How does a binder grip a surface that mixes oily side chains, acidic groups and exposed backbone? The first invite close packing, while the others are costly to bury without polar partners. That is the problem at this site on PhnH, a phosphonate C-P lyase system protein from Hyphomicrobiales, and the binder facing it is a 123-residue nanobody. All structures and outcomes here are computed predictions about the interface, not measurements.

Target sequence: MESAILEGAFAAPVFDSQAAFRAILAALAEPGTAHRLPASAPPAPLSPTAGSIALSLCDHETPVAIDPAFRAAAPWITFHTGAPVTDDRTAARFAFLSGLDTIPPGFGVGDDLYPDRSATLVAPIRLEGRRMTLSGPGIDGTRTIAASFTDAFLDGWAANRALFPRGLDLILVDEISGAVLALPRTTEVTCTSR

Starting nanobody: QVQLQESGGGLVQPGGSLRLSCAASGFTFSKYSLNWVRQAPGEGREWVSSITAGGGITYYADSVKGRFTIARDNVKNTLYLLMDSLKSDDTAVYYCARRDKSPRTGRGPSLSWGQGTQVTVSS

In silico complex, binder last:
Amino acid sequence: MESAILEGAFAAPVFDSQAAFRAILAALAEPGTAHRLPASAPPAPLSPTAGSIALSLCDHETPVAIDPAFRAAAPWITFHTGAPVTDDRTAARFAFLSGLDTIPPGFGVGDDLYPDRSATLVAPIRLEGRRMTLSGPGIDGTRTIAASFTDAFLDGWAANRALFPRGLDLILVDEISGAVLALPRTTEVTCTSR
Amino acid sequence: QVQLQESGGGLVQPGGSLRLSCAASGFTFSKYSLNWVRQAPGEGREWVSSITAGGGITYYADSVKGRFTIARDNVKNTLYLLMDSLKSDDTAVYYCARRDKSPRTGRGPSLSWGQGTQVTVSS
Repeated sequence: MESAILEGAFAAPVFDSQAAFRAILAALAEPGTAHRLPASAPPAPLSPTAGSIALSLCDHETPVAIDPAFRAAAPWITFHTGAPVTDDRTAARFAFLSGLDTIPPGFGVGDDLYPDRSATLVAPIRLEGRRMTLSGPGIDGTRTIAASFTDAFLDGWAANRALFPRGLDLILVDEISGAVLALPRTTEVTCTSR
Repeated sequence: QVQLQESGGGLVQPGGSLRLSCAASGFTFSKYSLNWVRQAPGEGREWVSSITAGGGITYYADSVKGRFTIARDNVKNTLYLLMDSLKSDDTAVYYCARRDKSPRTGRGPSLSWGQGTQVTVSS
């Protein structure tokens, strides 16, 4: 029933919110490292981990875009965070995606004066499959992860990286394990080949 | 200090209408999303409706869609709930609620609530 909109936020709101925020910051500081967040229970099919990211990062000043599959979660997001849910991708500061086969078009990448006026995309992956080599700030040398990135995603990510200092940032969720990792716009991702 | 004061409740017959008001003070009203939440006797609180800061986007619980309308007047700092086609299941204390800022600001995630206004729908 509609009581589900009031429910599903953090069990210990102050402590869980801070723990989730610290985990997200750690993920951004060391791209490709796996982190866990305190659980939330948003309306399905938005995942518990994606809901926790919303609770931690979104507020009334951060418009949020969502993929159509997550429409039931829109009132939950606005109730618990104050964030407006918008169809205007250019205005969105966060987006919750149902897939990551490619980097979707239309999100703000910032401009030369304000490159941080850009969207952060929250998207699912599986931390399995092909081996990826990550490098860039926050990584000593390289880091290897297994990830379900497609070739189309990798091409789009390289194009995004070429926009530096503009670009998009990603927070990626393995919905099975609840693992979170981040790809700031500065992180290079290549598919390991030998 | 955040102040929220609901009014406009009362006794009404099934099929009737009421307009609830929530007068707000102590914060920049136009910067916040606002909510109506209700609590029936002996039950937990139930979300009813939300409206974004600018008023352009509204959300409704399935149980009230098509019967209730949320609105805000950012000049008068007032939130409204227009209730039509009232049913006995709508009997509850109705609260206006504001979400606090995100945890990033150092304030815990919390809701500020009014005292509530009683709506009773009985034949």

Residues are numbered sequentially along each chain, without an antibody numbering scheme. CDR1, CDR2 and CDR3 are the nanobody's binding loops. Each mutant is built from and compared with the reference, the best design so far, which is initially the starting nanobody.

Is Y59L, in CDR2, predicted to be better, worse or a tie?

Result: Worse. The binder's tyrosine rests against target A74, P75 and T78, all in a helix. With leucine, the complex cannot be modelled reliably, so the new contacts are unknown. The broad ring may cover this patch in a way that leucine cannot.

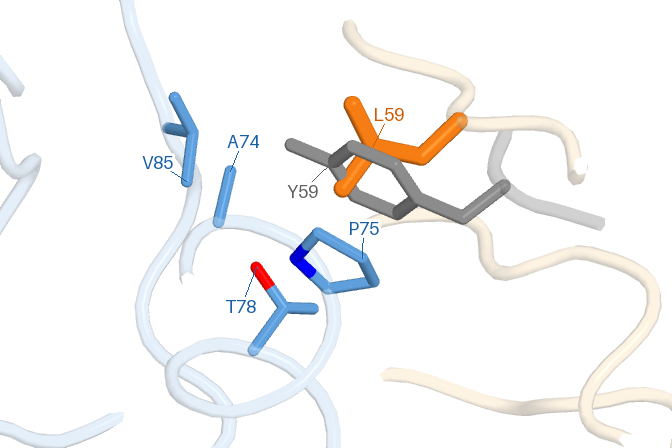
Y59L is shown near target A74, P75 and T78, with the old side chain gray, the new one orange and target residues blue. In every panel, a dashed line is a polar contact in that particular model; the text counts only contacts that most of the models share.

Is Y59Q expected to bring a gain in affinity?

Result: No, predicted affinity falls. Glutamine also leaves the binder's placement uncertain. Since neither a smaller oily side chain nor a polar one matches tyrosine, the ring itself probably matters. Y59 stays.

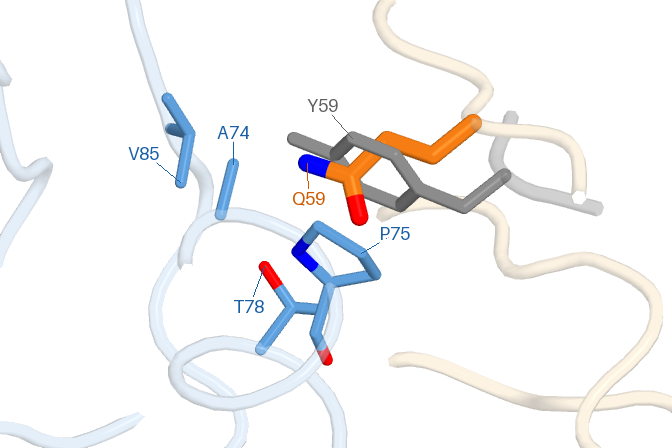
Y59Q is shown beside target A74, P75 and T78.

Does G55E, also in CDR2, raise, lower or preserve modelled binding?

Result: It raises it greatly, and this mutant becomes the reference. Glycine has no stable contact, whereas glutamate lies against target T86 and hydrogen-bonds to it, apparently outweighing the nearby negative charge of target D87. The interface also shifts. Binder Y32 gains a hydrogen bond to target H60, and binder T52 and I57 meet target V85. Binder W47, T52 and Y59 let go of target F79, P84 and T78, respectively.

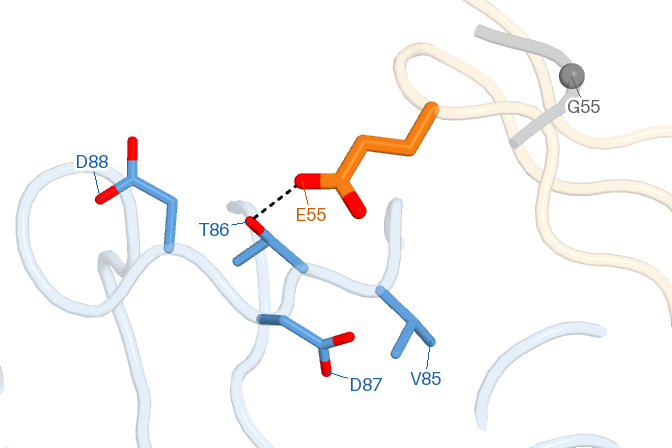
G55E is shown near target V85, T86 and D87, with the old binder laid onto the new pose.

Which tag fits the prediction for A53L: better, worse or tie?

Result: Far worse. Alanine in this CDR2 position sits against target P84. Leucine keeps that contact and reaches target H60, but binder T52 and I57 both lose target V85. The extra bulk probably pushes the loop out of position.

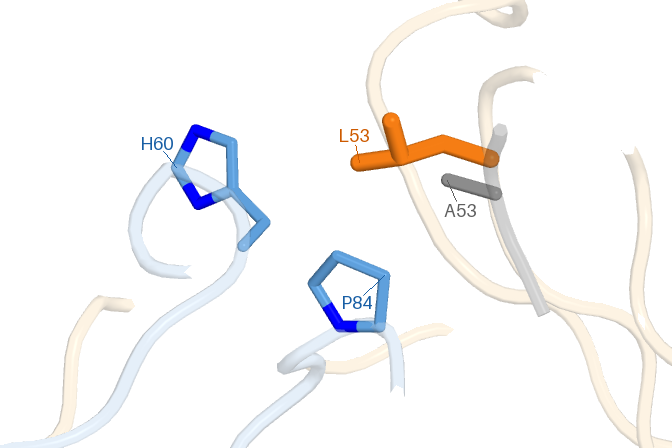
A53L is shown with target H60 and P84.

Does R99K, in CDR3, improve computed affinity?

Result: No, it reduces it sharply. Arginine hydrogen-bonds to the backbone of target F79 and H80 and lies along target H80, T81 and G82. Lysine keeps only the packing against H80, and binder S102 and R104 lose contacts too. In this version of the loop, positive charge alone seems insufficient.

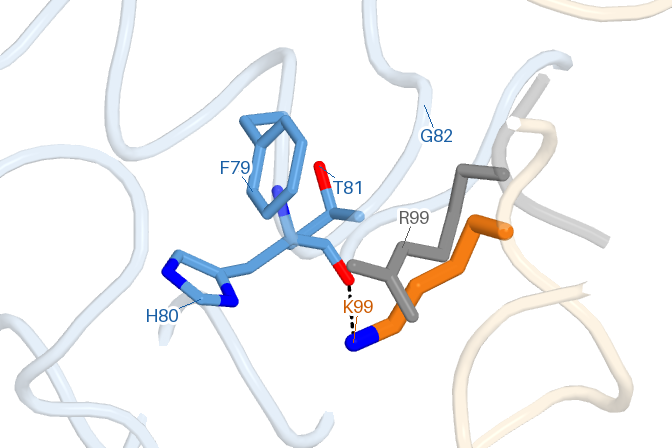
R99K is shown against target F79, H80, T81 and G82.

Will S33T, in CDR1, strengthen, weaken or maintain predicted binding?

Result: It weakens it. Both residues hydrogen-bond to the backbone of target G82, and threonine also touches target T78. However, binder Y32 loses its hydrogen bond to target H60, and binder T52 leaves target V85. Even an added methyl group may disturb the fit here.

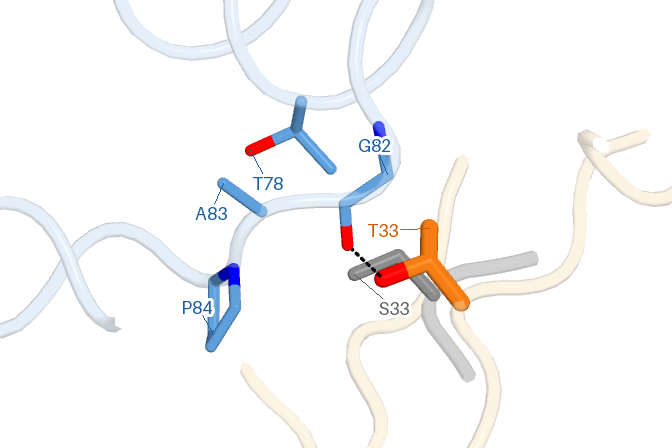
S33T is shown near target T78 and G82.

Does E55S come out better, worse or tied in the prediction?

Result: About tied, so the reference keeps E55. Serine trades glutamate's contacts with target T86 for a hydrogen bond to the backbone of target V85. This suggests that a polar link to that target loop matters more than a negative charge.

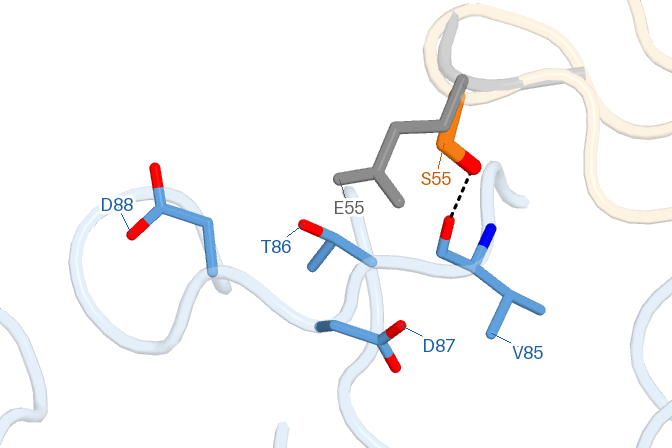
E55S is shown beside target V85, T86 and D87.

Are E55Y and I57V together expected to increase affinity?

Result: No, modelled affinity drops. Tyrosine finds no lasting contact to replace the hydrogen bond to target T86. Valine, one carbon smaller than isoleucine, only grazes target V85. Either loss could be responsible, and this mutant cannot separate them.

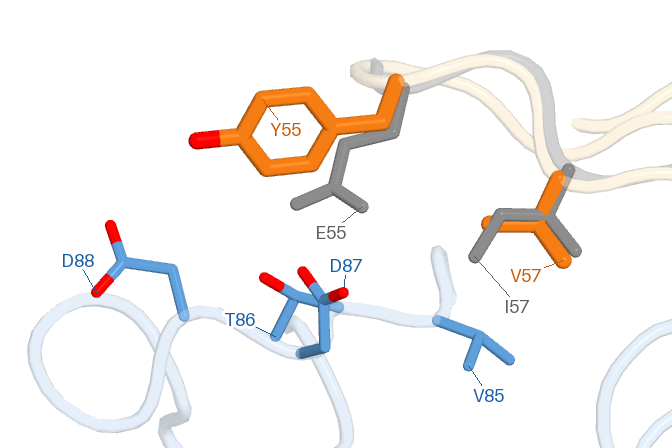
E55Y and I57V are shown with target V85, T86 and D87.

Does combining E55K with R104W raise, lower or preserve computed binding?

Result: It lowers it. Lysine finds no steady partner, even with acidic target D87 in the neighbouring loop. In CDR3, tryptophan lies against target F21 and S56 but gives up arginine's salt bridge to target D59 and hydrogen bond to the backbone of target L57. Both changes remove polar links, so both may contribute.

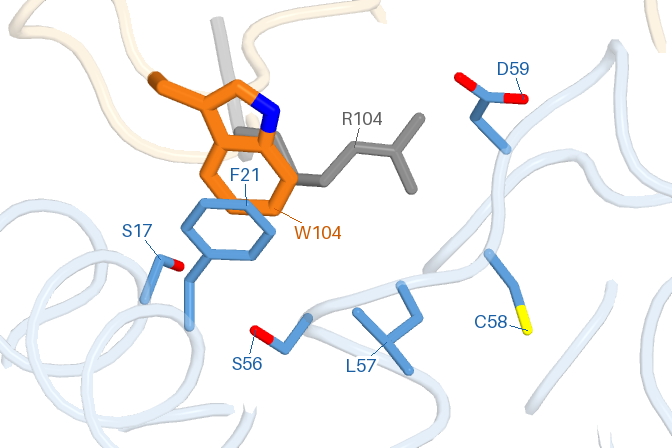
R104W is shown among target F21, S56, L57 and D59.

Is L111F, in CDR3, modelled as better, worse or a tie?

Result: Better, and F111 joins the reference. Both side chains contact target F79, but phenylalanine offers a larger, aromatic surface that plausibly fits that ring better. The gain comes although binder R99 loses its hydrogen bond to the F79 backbone.

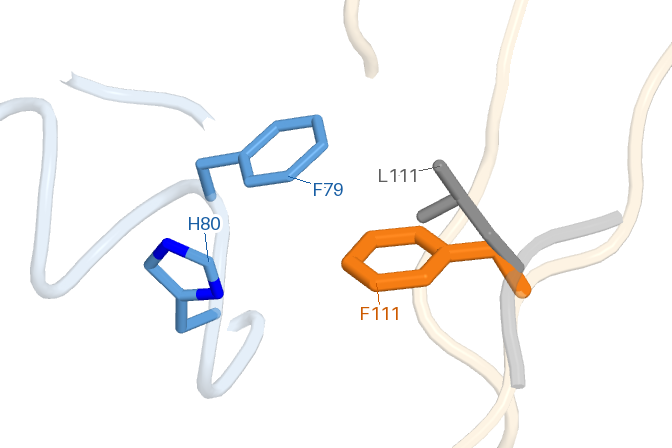
L111F is shown next to target F79 and H80.

Does pairing S33T with R107Y bring a predicted gain in affinity?

Result: No, it brings a loss. Threonine again keeps the bond to target G82 and adds target T78, while binder I57 loses target V85. Binder position 107 merely brushes the target, at V14 before and Q18 after. S33T is the likelier cause, given its earlier result alone, although R107Y may contribute.

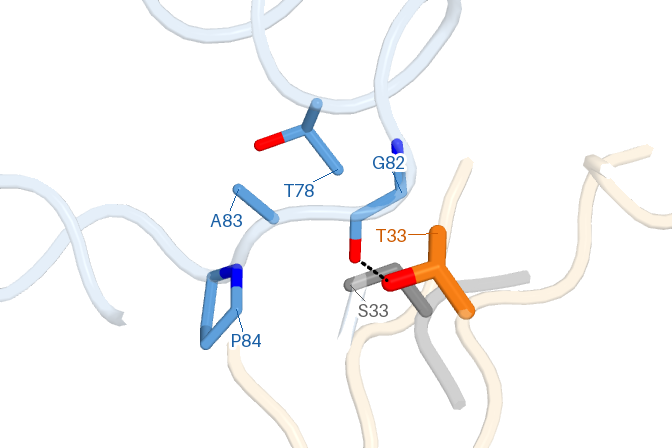
S33T is shown with target T78, G82, A83 and P84.

Do R99K and K101G together raise, lower or preserve expected binding?

Result: They raise it, and both changes enter the reference. Binder K99 lacks arginine's backbone hydrogen bond but lies along target H80, T81 and G82. Binder position 101 gives up target H60 and only skims target D59. Further along CDR3, P103 meets target S56 and R104 gains a hydrogen bond to the backbone of target L57.

Glycine may let the loop settle in a way that accommodates K99, which fares so poorly as a single change. Yet K101G is not tested alone, and F111 is now present too, so the credit cannot be assigned to one change.

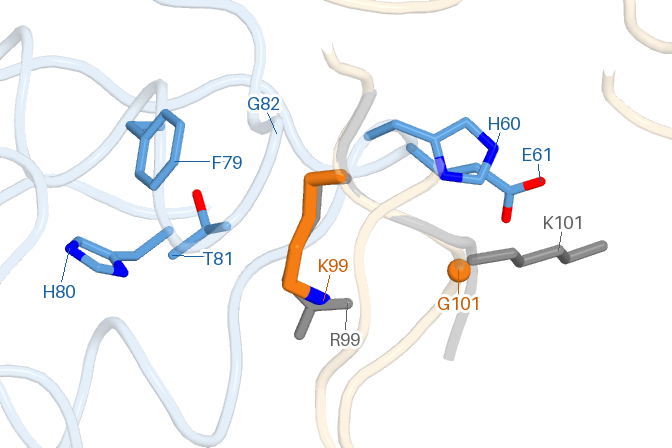
R99K and K101G are shown near target H60, H80, T81 and G82.

How does the prediction rank Y59R: better, worse or tied?

Result: Worse. Arginine keeps target A74 but exchanges target P75 for V85, and binder S33 loses its hold on target G82. Aromatic rings often stack well against proline, which may explain why tyrosine outranks leucine, glutamine and arginine alike.

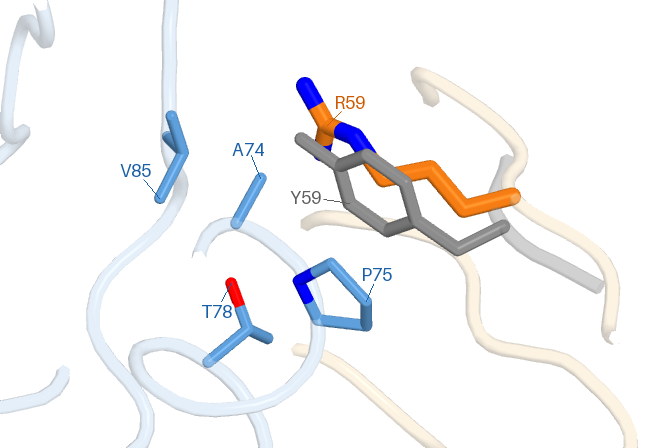
Y59R is shown beside target A74, P75 and V85.

Is S33K computed to improve affinity?

Result: No, predicted affinity falls steeply. Serine sits close against the backbone of target G82, and the lysine mutant yields no trustworthy arrangement of the complex. A long, charged side chain probably has too little room.

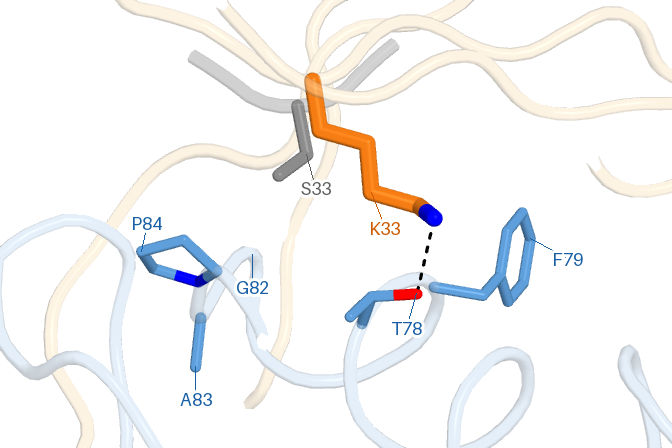
S33K is shown near target T78, F79 and G82.

Does K31L, in CDR1, increase, decrease or preserve modelled binding?

Result: It roughly preserves it, and K31 stays. Both side chains make only glancing contact with target H60, which is probably why exchanging a charge for an oily group matters so little.

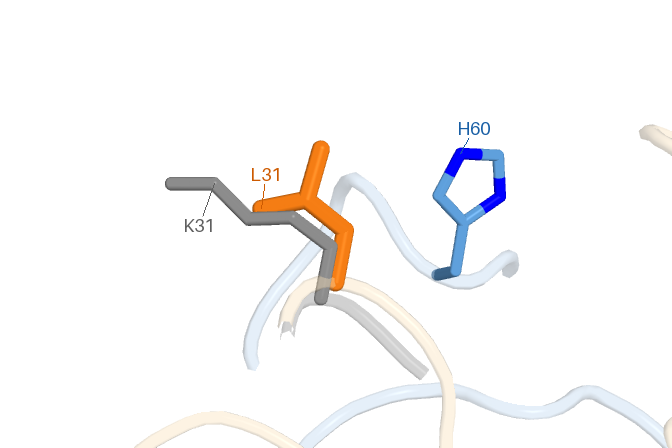
K31L is shown with target H60.

Should G108I, in CDR3, be tagged better, worse or tie?

Result: A predicted near tie, so G108 remains. Either residue scarcely reaches target V14. Elsewhere, binder K99 gains a hydrogen bond to the backbone of target H80 but loses target G82. These and other shifts may cancel out.

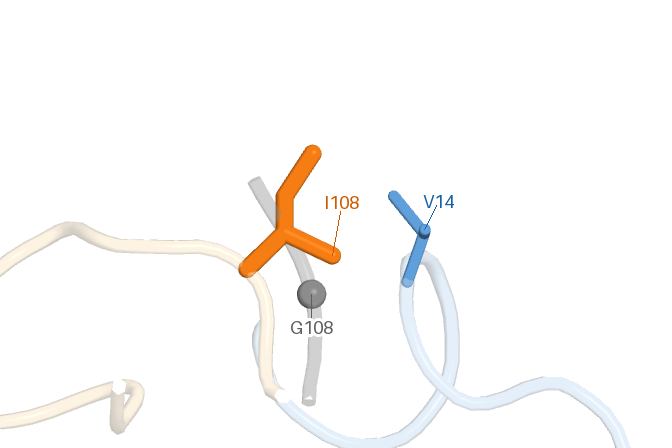
G108I is shown next to target V14.

Does P109S, in CDR3, increase expected affinity?

Result: No, computed affinity is about unchanged, and the reference keeps P109. Serine touches target P13 just as proline does, although binder K99 loses target G82. Proline's rigid ring appears dispensable here.

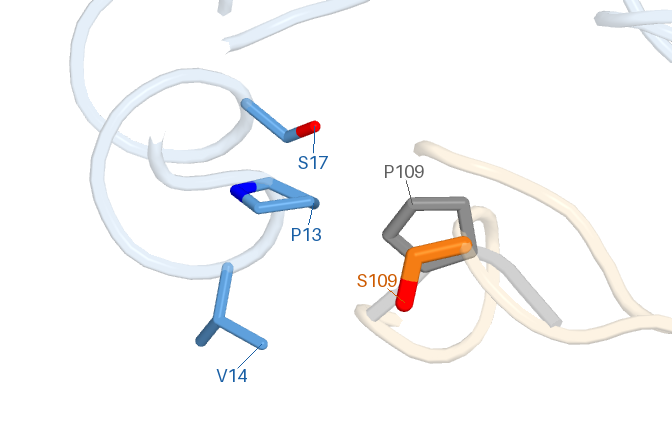
P109S is shown with target P13, V14 and S17.

Does S33D raise, lower or preserve predicted binding?

Result: It lowers it greatly. The mutant cannot be placed on the target with any certainty. Aspartate cannot donate a hydrogen bond as serine can, and burying its charge beside the backbone of target G82 would probably be costly.

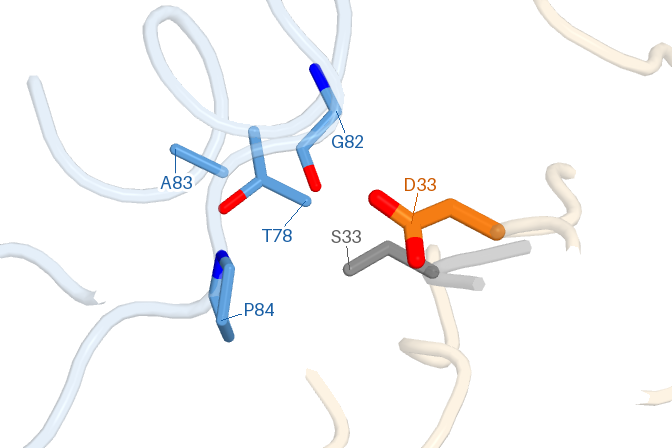
S33D is shown beside target T78 and G82.

The best design overall carries G55E, R99K, K101G and L111F. It ranks far above the start, and its interface is predicted with confidence.

Final nanobody: QVQLQESGGGLVQPGGSLRLSCAASGFTFSKYSLNWVRQAPGEGREWVSSITAGEGITYYADSVKGRFTIARDNVKNTLYLLMDSLKSDDTAVYYCARKDGSPRTGRGPSFSWGQGTQVTVSS

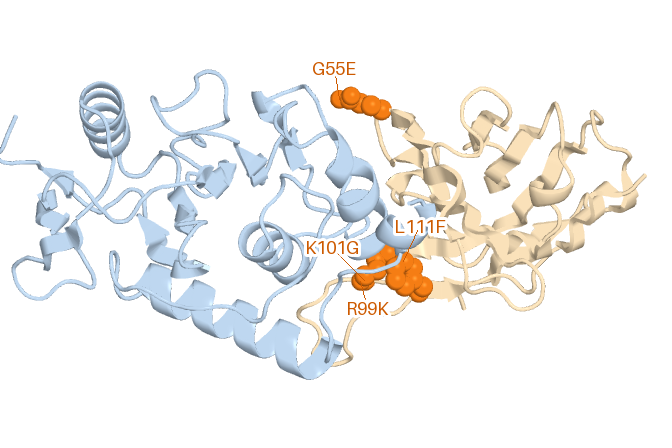
The whole final complex is shown with the target pale blue, the binder pale orange and the side chains that differ from the start as orange spheres.

What does this target want from a binder? On its helical surfaces, the predictions favor aromatic rings: binder Y59 against target A74 and P75, and binder F111 against target F79. The binder's framework residues V37 and W47 cover target L6, although no mutant tests them.

Along the target's loops, they favor well-fitted polar groups: a small serine at binder position 33 for the backbone of target G82, and glutamate or serine at position 55 to hydrogen-bond with target T86 or V85. In CDR3, they favor K99 together with G101, while arginine does better at 99 in the comparison that retains K101. Binder R104 at target D59 and binder I57 at target V85 look worth keeping, though the evidence comes from double mutants.

Binder positions 31, 108 and 109 tolerate the changes tried. The predictions argue against extra bulk or charge at 33, a large side chain at 53, removing the ring at 59, and giving up polar links to the target's loops without compensating contacts.